Engineer: The target is an HTH araC/xylS-type domain-containing protein from unclassified Luteitalea.

Target sequence: MEAAVRQAATFVEANAEQPMSVDDIASACGLHVRTLYRNFNSEFRLSPKRYLRRCRLDRIRADLLVARPGLTVTTVAIRHGVTHLGRFAREYAAAFGEPPSATLRRAREAIGAPGAALAPTLPSGQ

Starting minibinder: GGSLNDAAKKLLKHLKEFYKKYGGKSPDAYFAVILMKEDFDSLVEQAKKAPDSVKEEFKESFKELKKAIKKYMKDFEEEEEEDD

Folding the sequences together gives this model.
Amino acid sequence: MEAAVRQAATFVEANAEQPMSVDDIASACGLHVRTLYRNFNSEFRLSPKRYLRRCRLDRIRADLLVARPGLTVTTVAIRHGVTHLGRFAREYAAAFGEPPSATLRRAREAIGAPGAALAPTLPSGQ
Amino acid sequence: GGSLNDAAKKLLKHLKEFYKKYGGKSPDAYFAVILMKEDFDSLVEQAKKAPDSVKEEFKESFKELKKAIKKYMKDFEEEEEEDD
């Protein structure tokens, strides 16, 4: 059961940006849907669909922390399959303790004044 | 450079497409526009720190984006004008 739940979680993570039903997850891992729910709840305290949305939130946060110039929360969220931006913002804040705009702002400020030699001191001419 | 101007253009495109789809009347539309306004404010802050050539390029997109955000925010302000 632990190995099957881990396989299911890996499948969800690998396909997080694609539309996915609970049936798809169960089929990919050879589990009955009810068994999948029980094992996911036991292991992660989340339904399979909430686990999927959490994977998306984690990936969005990872992109925001890279804070590439011109990156926006809206564009990153849409790229990762978010269709309900209001729900996304609430779930993000619940998961990470801050709104996604705050994550991006903090990451950008840290990059703008890092101690690393490559990025912050390069002449604009190169 | 071009990344700020490109980001402003993409944000404007998303804002227009979102507003066309929802017409400014759904709760999700309201929160989406607020999120996009936060993105706009972030781009403005980045532009303040950018080289002059980037600032000049961004100014053209800034005017269009600011105008669109103001227009769409007014639709929701009419629904939420009452103070607590």

Analyst: All structures and binding effects here, however plausible, are computed rather than measured.

Engineer: What happens with L4→Y and Q46→R in the binder?

Analyst: The predicted effect is negative. L4, in helix 1, only grazes the target's G70, while Q46, in helix 2, hydrogen-bonds to the G70 backbone and rests against the target's R108. The candidate has no reliable placement. Arginine may be repelled by R108, but the changes are not separated. The starting design remains the incumbent.

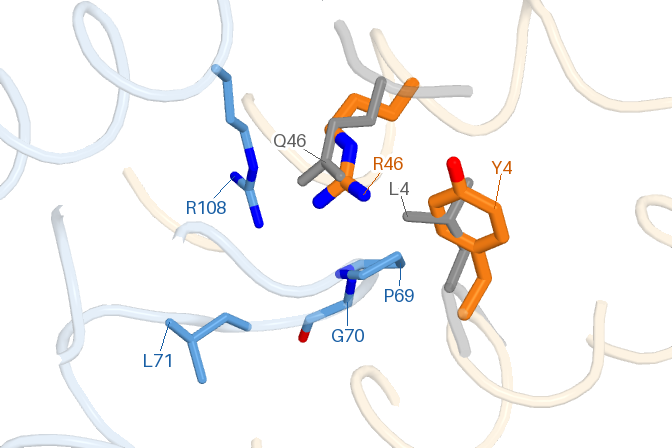
Q46→R and L4→Y with target P69, G70, L71 and R108, showing old side chains in gray, new ones in orange and target residues in blue. Only one of the repeated predictions is pictured each time, with dashes for its possible hydrogen bonds; the discussion ignores those that don't recur across predictions.

Engineer: How about A7→V with M36→H?

Analyst: That gives a large predicted loss, and both are dropped. In the incumbent, A7 lies against the target's G70 and M36 against its T74. No dependable arrangement emerges afterward. Valine might crowd a close approach, or histidine might be too polar to replace methionine.

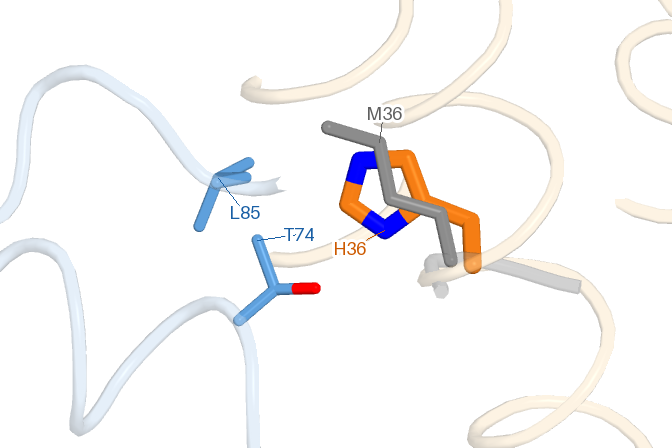
M36→H, overlaid on the earlier pose, with target T74 and L85.

Engineer: And S3→E, L4→I, F31→W and E38→K together?

Analyst: Predicted affinity is about the same, so the incumbent stays. Binder positions 3 and 4 still only skim the target's loop at P69 and G70. W31 touches target G86 more lightly than F31 does, and K38 stays against target S101 but lacks the hydrogen bond E38 makes. That bond seems dispensable, unless another change compensates.

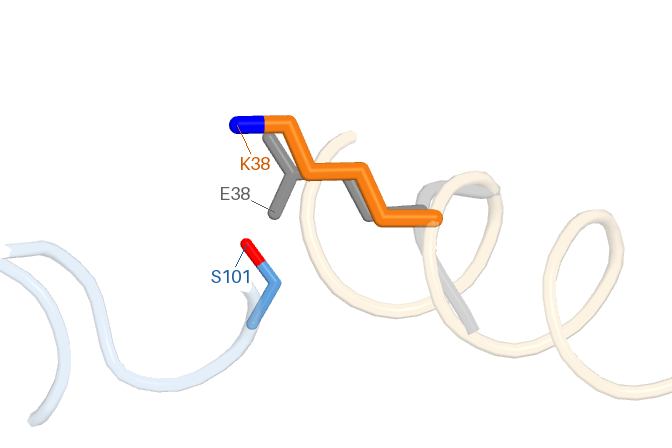
E38→K with target S101.

Engineer: What do D28→N, E38→L, D39→Y and Q46→M do?

Analyst: They are strongly disfavored by the calculation and are not kept. All replace hydrogen-bonding residues on helix 2. On the target side, D28 bonds to the G86 backbone, E38 to S101, D39 to V73 and T74, and Q46 to the G70 backbone. Disturbing so much polar pairing may be why the candidate finds no clear position, but no single change can be blamed.

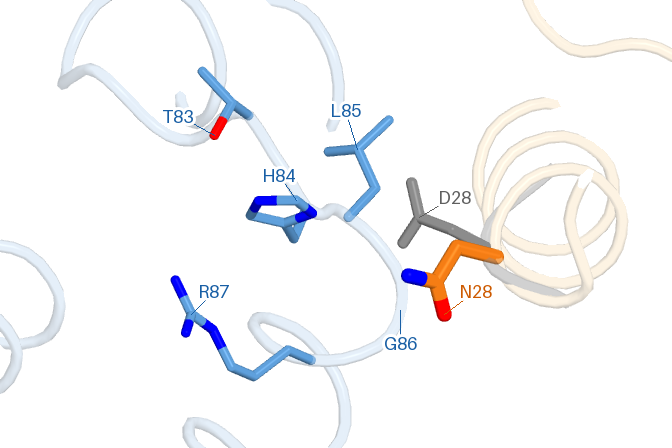
D28→N, overlaid on the earlier pose, with target residues T83 through R87.

Engineer: What about H14→E with D75→Y?

Analyst: This candidate is predicted to bind far worse, leaving the incumbent in place. H14, on helix 1, leans on the target's T74 and I78, whereas D75, on helix 3, has no lasting contact. A carboxylate beside the nonpolar I78 could be costly, although the new complex is too uncertain to confirm that.

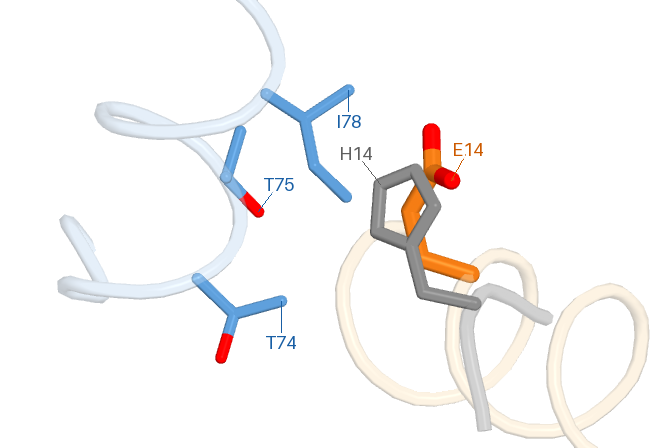
H14→E, overlaid on the earlier pose, with target T74, T75 and I78.

Engineer: How do L4→M, L11→I, E38→Q and D39→E fare?

Analyst: Predicted affinity decreases sharply, and none carries forward. In the incumbent, L4 brushes target G70, L11 meets T74 and E38 bonds to S101. D39 hydrogen-bonds to the target backbone at V73 and T74 and to the T74 side chain. Glutamate keeps the charge but may be too long for that geometry. With several changes and no trustworthy placement, that is only a guess.

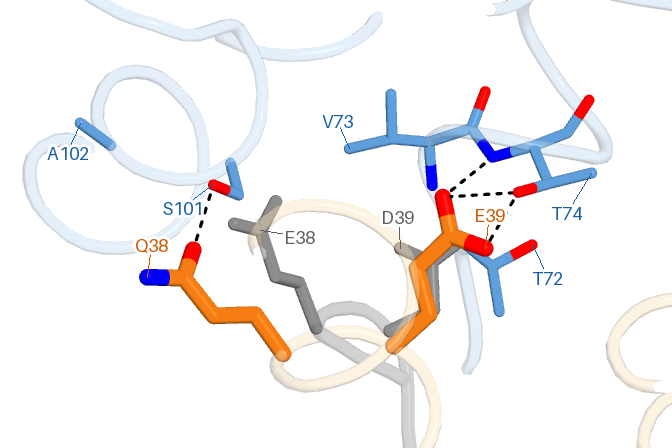
D39→E and E38→Q with target T72, V73, T74 and S101.

Engineer: What does Q46→E do alone?

Analyst: It brings a predicted gain. E46 keeps glutamine's hydrogen bond to the target's G70 backbone and its contact with R108, and adds a salt bridge to that arginine. The two side chains have nearly the same reach, so the benefit probably comes from adding complementary charge without disturbing the fit. This candidate becomes the incumbent.

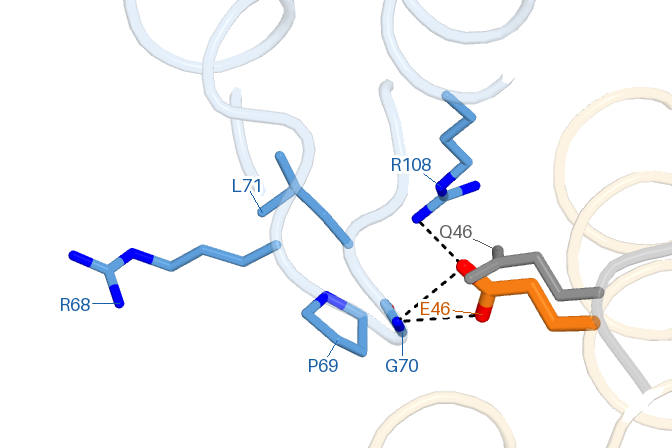
Q46→E with target P69, G70 and R108.

Engineer: And F31→A, A32→D, D39→I and E46→D?

Analyst: The predicted effect is strongly negative, so all are discarded. Beforehand, F31 lightly touches the target's G86 and R90, and A32 nestles against its L85. The new arrangement is unresolved, but there are several possible causes: D32 puts charge beside a leucine, I39 cannot make side-chain hydrogen bonds, and D46 may fall short of target G70 and R108.

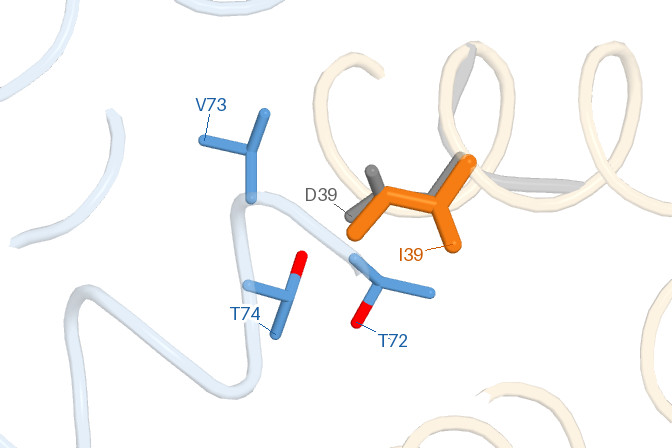
D39→I, overlaid on the earlier pose, with target T72, V73 and T74.

Engineer: What comes of M36→F?

Analyst: Predicted affinity increases, and F36 is kept. Methionine contacts the target's T74, while phenylalanine reaches both T74 and L85. The binder's L35 also picks up target L85 and A89 while leaving V73, and its L11 and H14 let go of T74. The broad, rigid ring plausibly covers this nonpolar patch well enough to outweigh those losses.

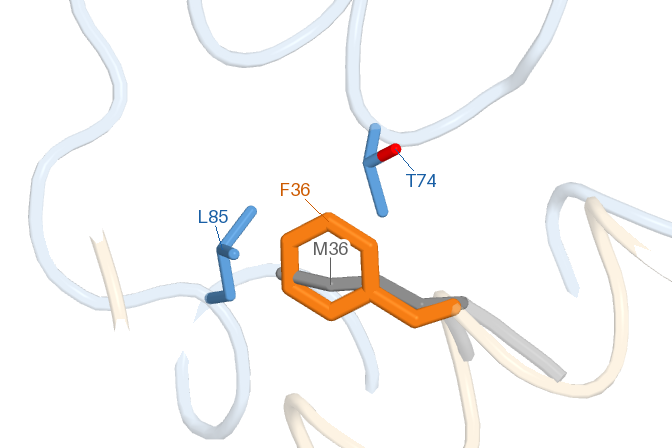
M36→F with target T74 and L85.

Engineer: How about L43→I?

Analyst: It is predicted to bind worse, so leucine stays. L43, on helix 2, fits against the target's G70 and T72, but isoleucine retains only T72. The two are similarly hydrophobic, which suggests that shape matters here, with leucine's more distant branch better placed to meet G70.

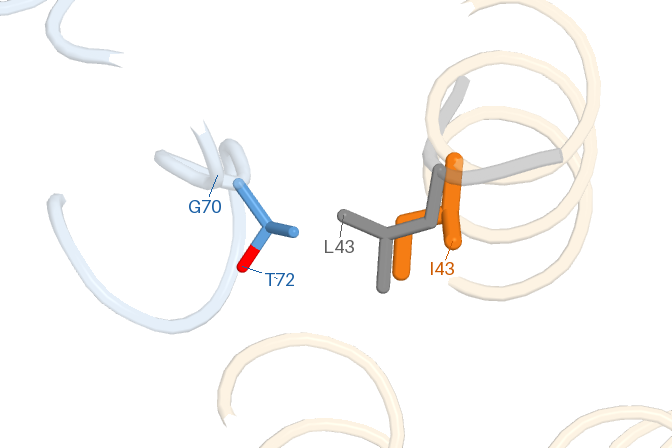
L43→I with target G70 and T72.

Engineer: What about D39→N?

Analyst: The result is a large predicted loss, and D39 is retained. Aspartate sits against the target's T72 and V73, bonding to the V73 and T74 backbone and the T74 hydroxyl. Asparagine is almost the same size, yet yields no convincing complex. It removes the charge and swaps an acceptor oxygen for a donor group, so this site probably needs the carboxylate itself.

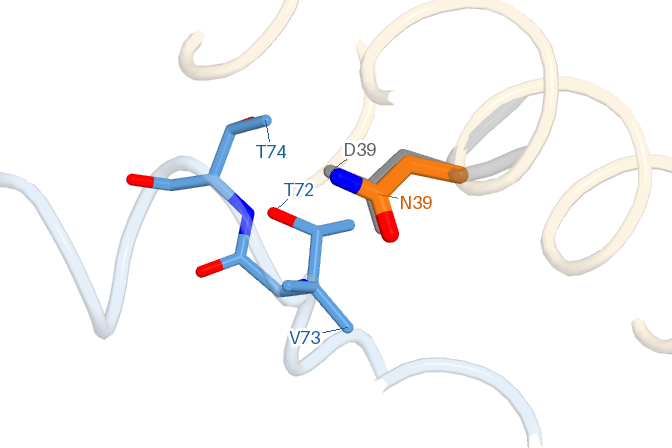
D39→N, overlaid on the earlier pose, with target T72, V73 and T74.

Engineer: What happens with G2→E, H14→E, A32→T and E46→R?

Analyst: The calculation strongly disfavors them, and the incumbent stands. G2 has no regular partner, H14 now lies against target T75 and I78, A32 meets L85, and E46 pairs with R108. The candidate cannot be placed reliably. Reversing the charge facing R108 is a likely liability, but E14 also recurs from an earlier loss, and neither is isolated.

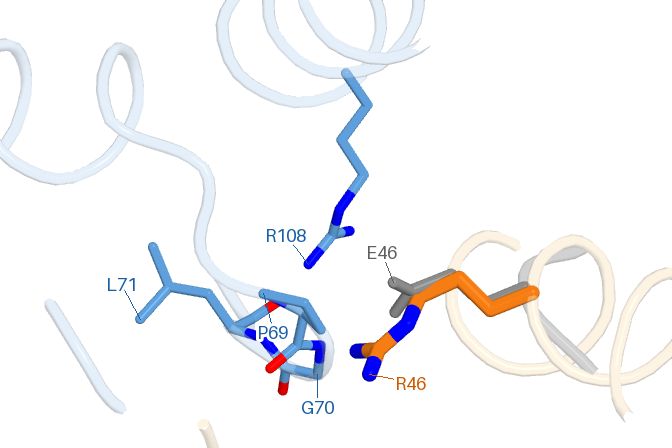
E46→R, overlaid on the earlier pose, with target P69, G70 and R108.

Engineer: And F31→D with I34→K?

Analyst: The predicted effect is positive, and both join the incumbent. Where F31 rests on the target's G86, D31 forms a salt bridge with its R90. Position 34, also on helix 2, makes no persistent contact before or after. The new charge pair is the likelier explanation, though a contribution from K34 cannot be excluded.

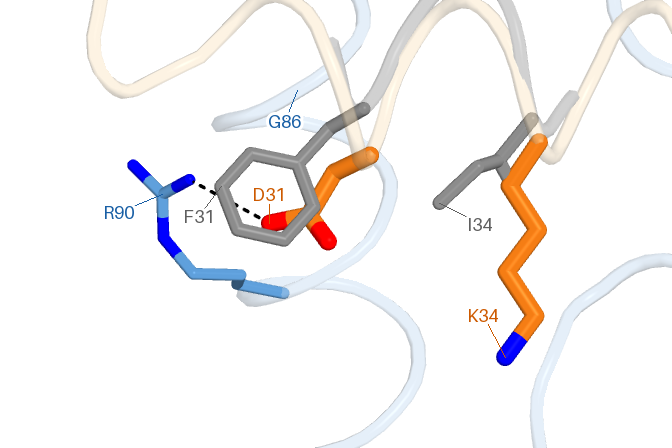
F31→D and I34→K with target G86 and R90.

Engineer: What does D28→E do?

Analyst: The predicted effect is roughly neutral, so D28 stays. In this incumbent, aspartate touches the target's G86 and forms a salt bridge with R90. The longer glutamate gives those up and settles against target H84. The exchange may be about even, perhaps because the binder's D31 is also there to pair with R90.

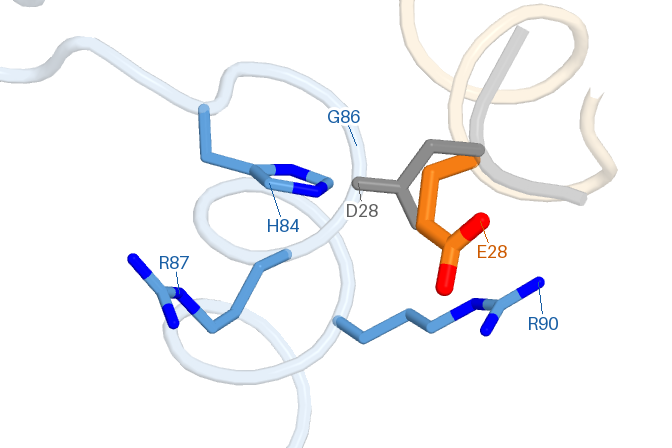
D28→E with target H84, G86, R87 and R90.

Engineer: How do S3→P, H14→L, V54→E and E79→L fare?

Analyst: They are favored by the calculation, and all carry forward. L79, in the binder's tail, gains a contact with target H84 that E79 lacks. P3 loses serine's faint touch on target P69 and G70, L14 loses histidine's contacts with T75 and I78, and position 54 stays unengaged.

The binder also shifts. Its D28 now hydrogen-bonds to the target backbone at G86 and R87 instead of pairing with R90, its L35 trades T74 for V73, and its A7 leaves G70. The tail contact or the new seating could explain the gain, but no change earns individual credit.

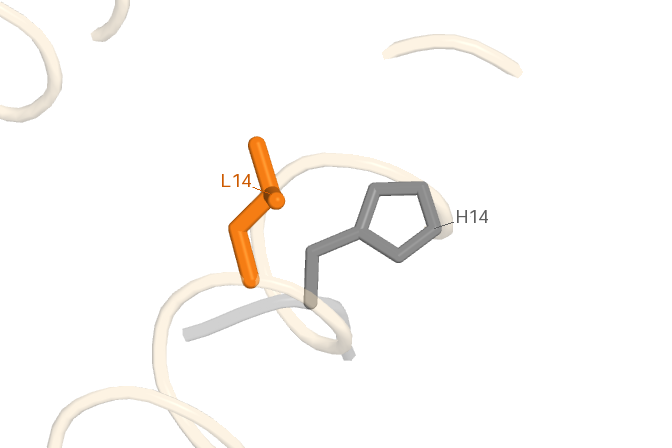
H14→L, with the old binder overlaid on the new pose and no target residue near enough to draw.

Engineer: What about D83→E?

Analyst: Predicted affinity decreases, and D83 stays. This tail aspartate only grazes the target's R53, and glutamate holds no stable contact. The binder moves, with D28 exchanging its bonds to the target's G86 and R87 backbone for the R90 salt bridge. Binder F58 leaves target P69, while A7 and L14 reach target G70 and I78, respectively. The local contacts do not explain the loss, though the movement might.

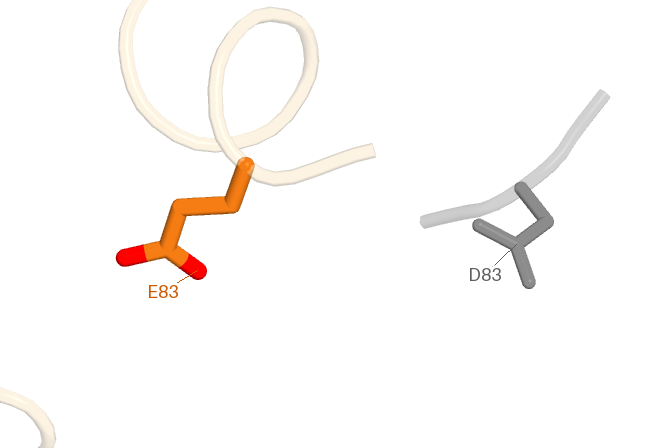
D83→E, with the old binder overlaid on the new pose and no target residue close enough to show.

Engineer: And L43→F?

Analyst: That candidate is predicted to bind far worse and is set aside. Like isoleucine, phenylalanine keeps target T72 but loses G70, and here the binder shifts too. Its D28 loses target H84 and the G86 backbone bond, and its F58 leaves P69. New contacts, from binder K10, L14 and D28 to target T75, I78 and R90 respectively, apparently do not compensate. The ring may be too bulky for a space that suits leucine.

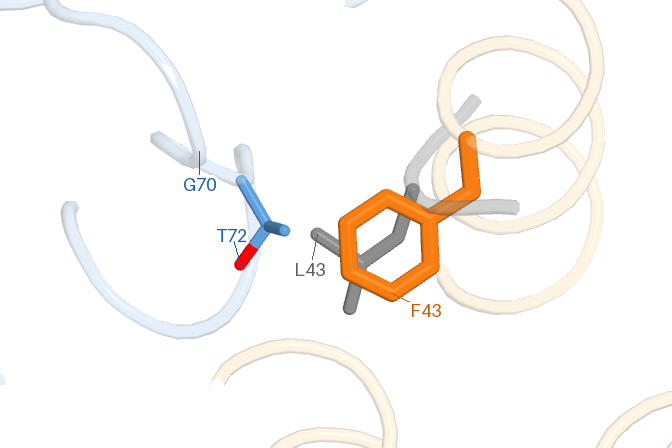
L43→F with target G70 and T72.

Engineer: Which design is best overall?

Analyst: It is the incumbent carrying S3→P, H14→L, F31→D, I34→K, M36→F, Q46→E, V54→E and E79→L. It is predicted to bind far better than the start, with a confidently modelled interface.

Final sequence: GGPLNDAAKKLLKLLKEFYKKYGGKSPDAYDAVKLFKEDFDSLVEEAKKAPDSEKEEFKESFKELKKAIKKYMKDFEELEEEDD

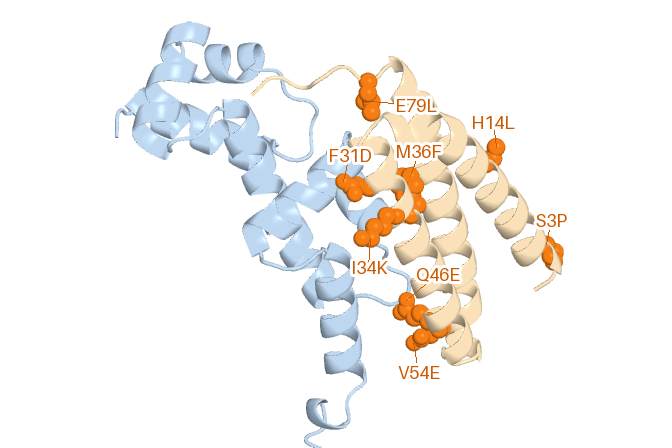
The whole final complex, with the target pale blue, the binder pale orange and side chains that differ from the start as orange spheres.

Engineer: So what does this target want from a binder?

Analyst: The predictions favor an interface carried by helix 2, combining nonpolar packing with precisely placed acidic residues. The clearest preferences, from single changes, are aspartate at 39 for the target's V73 and T74 backbone, phenylalanine at 36 over T74 and L85, leucine at 43 against G70 and T72, and glutamate at 46 beside R108. Aspartate at 31, facing target R90, is favored as part of a pair, and position 28 accepts either acidic residue.

Other support is seen in the modelled contacts but not tested singly. Binder A32 and L35 cover target L85, helix 3 lays F58, S61 and L65 along the target's P69 to T74 stretch, and E64 pairs with target R79. In the tail, L79 meets target H84, while E82 and D84 pair with the target's basic K49, R87, R50 and R53.

The predictions argue against replacing D39, even with asparagine, against isoleucine or phenylalanine at 43, and against lengthening D83. Arginine at 46 and glutamate at 14 also look worth avoiding, though they appear only alongside other changes.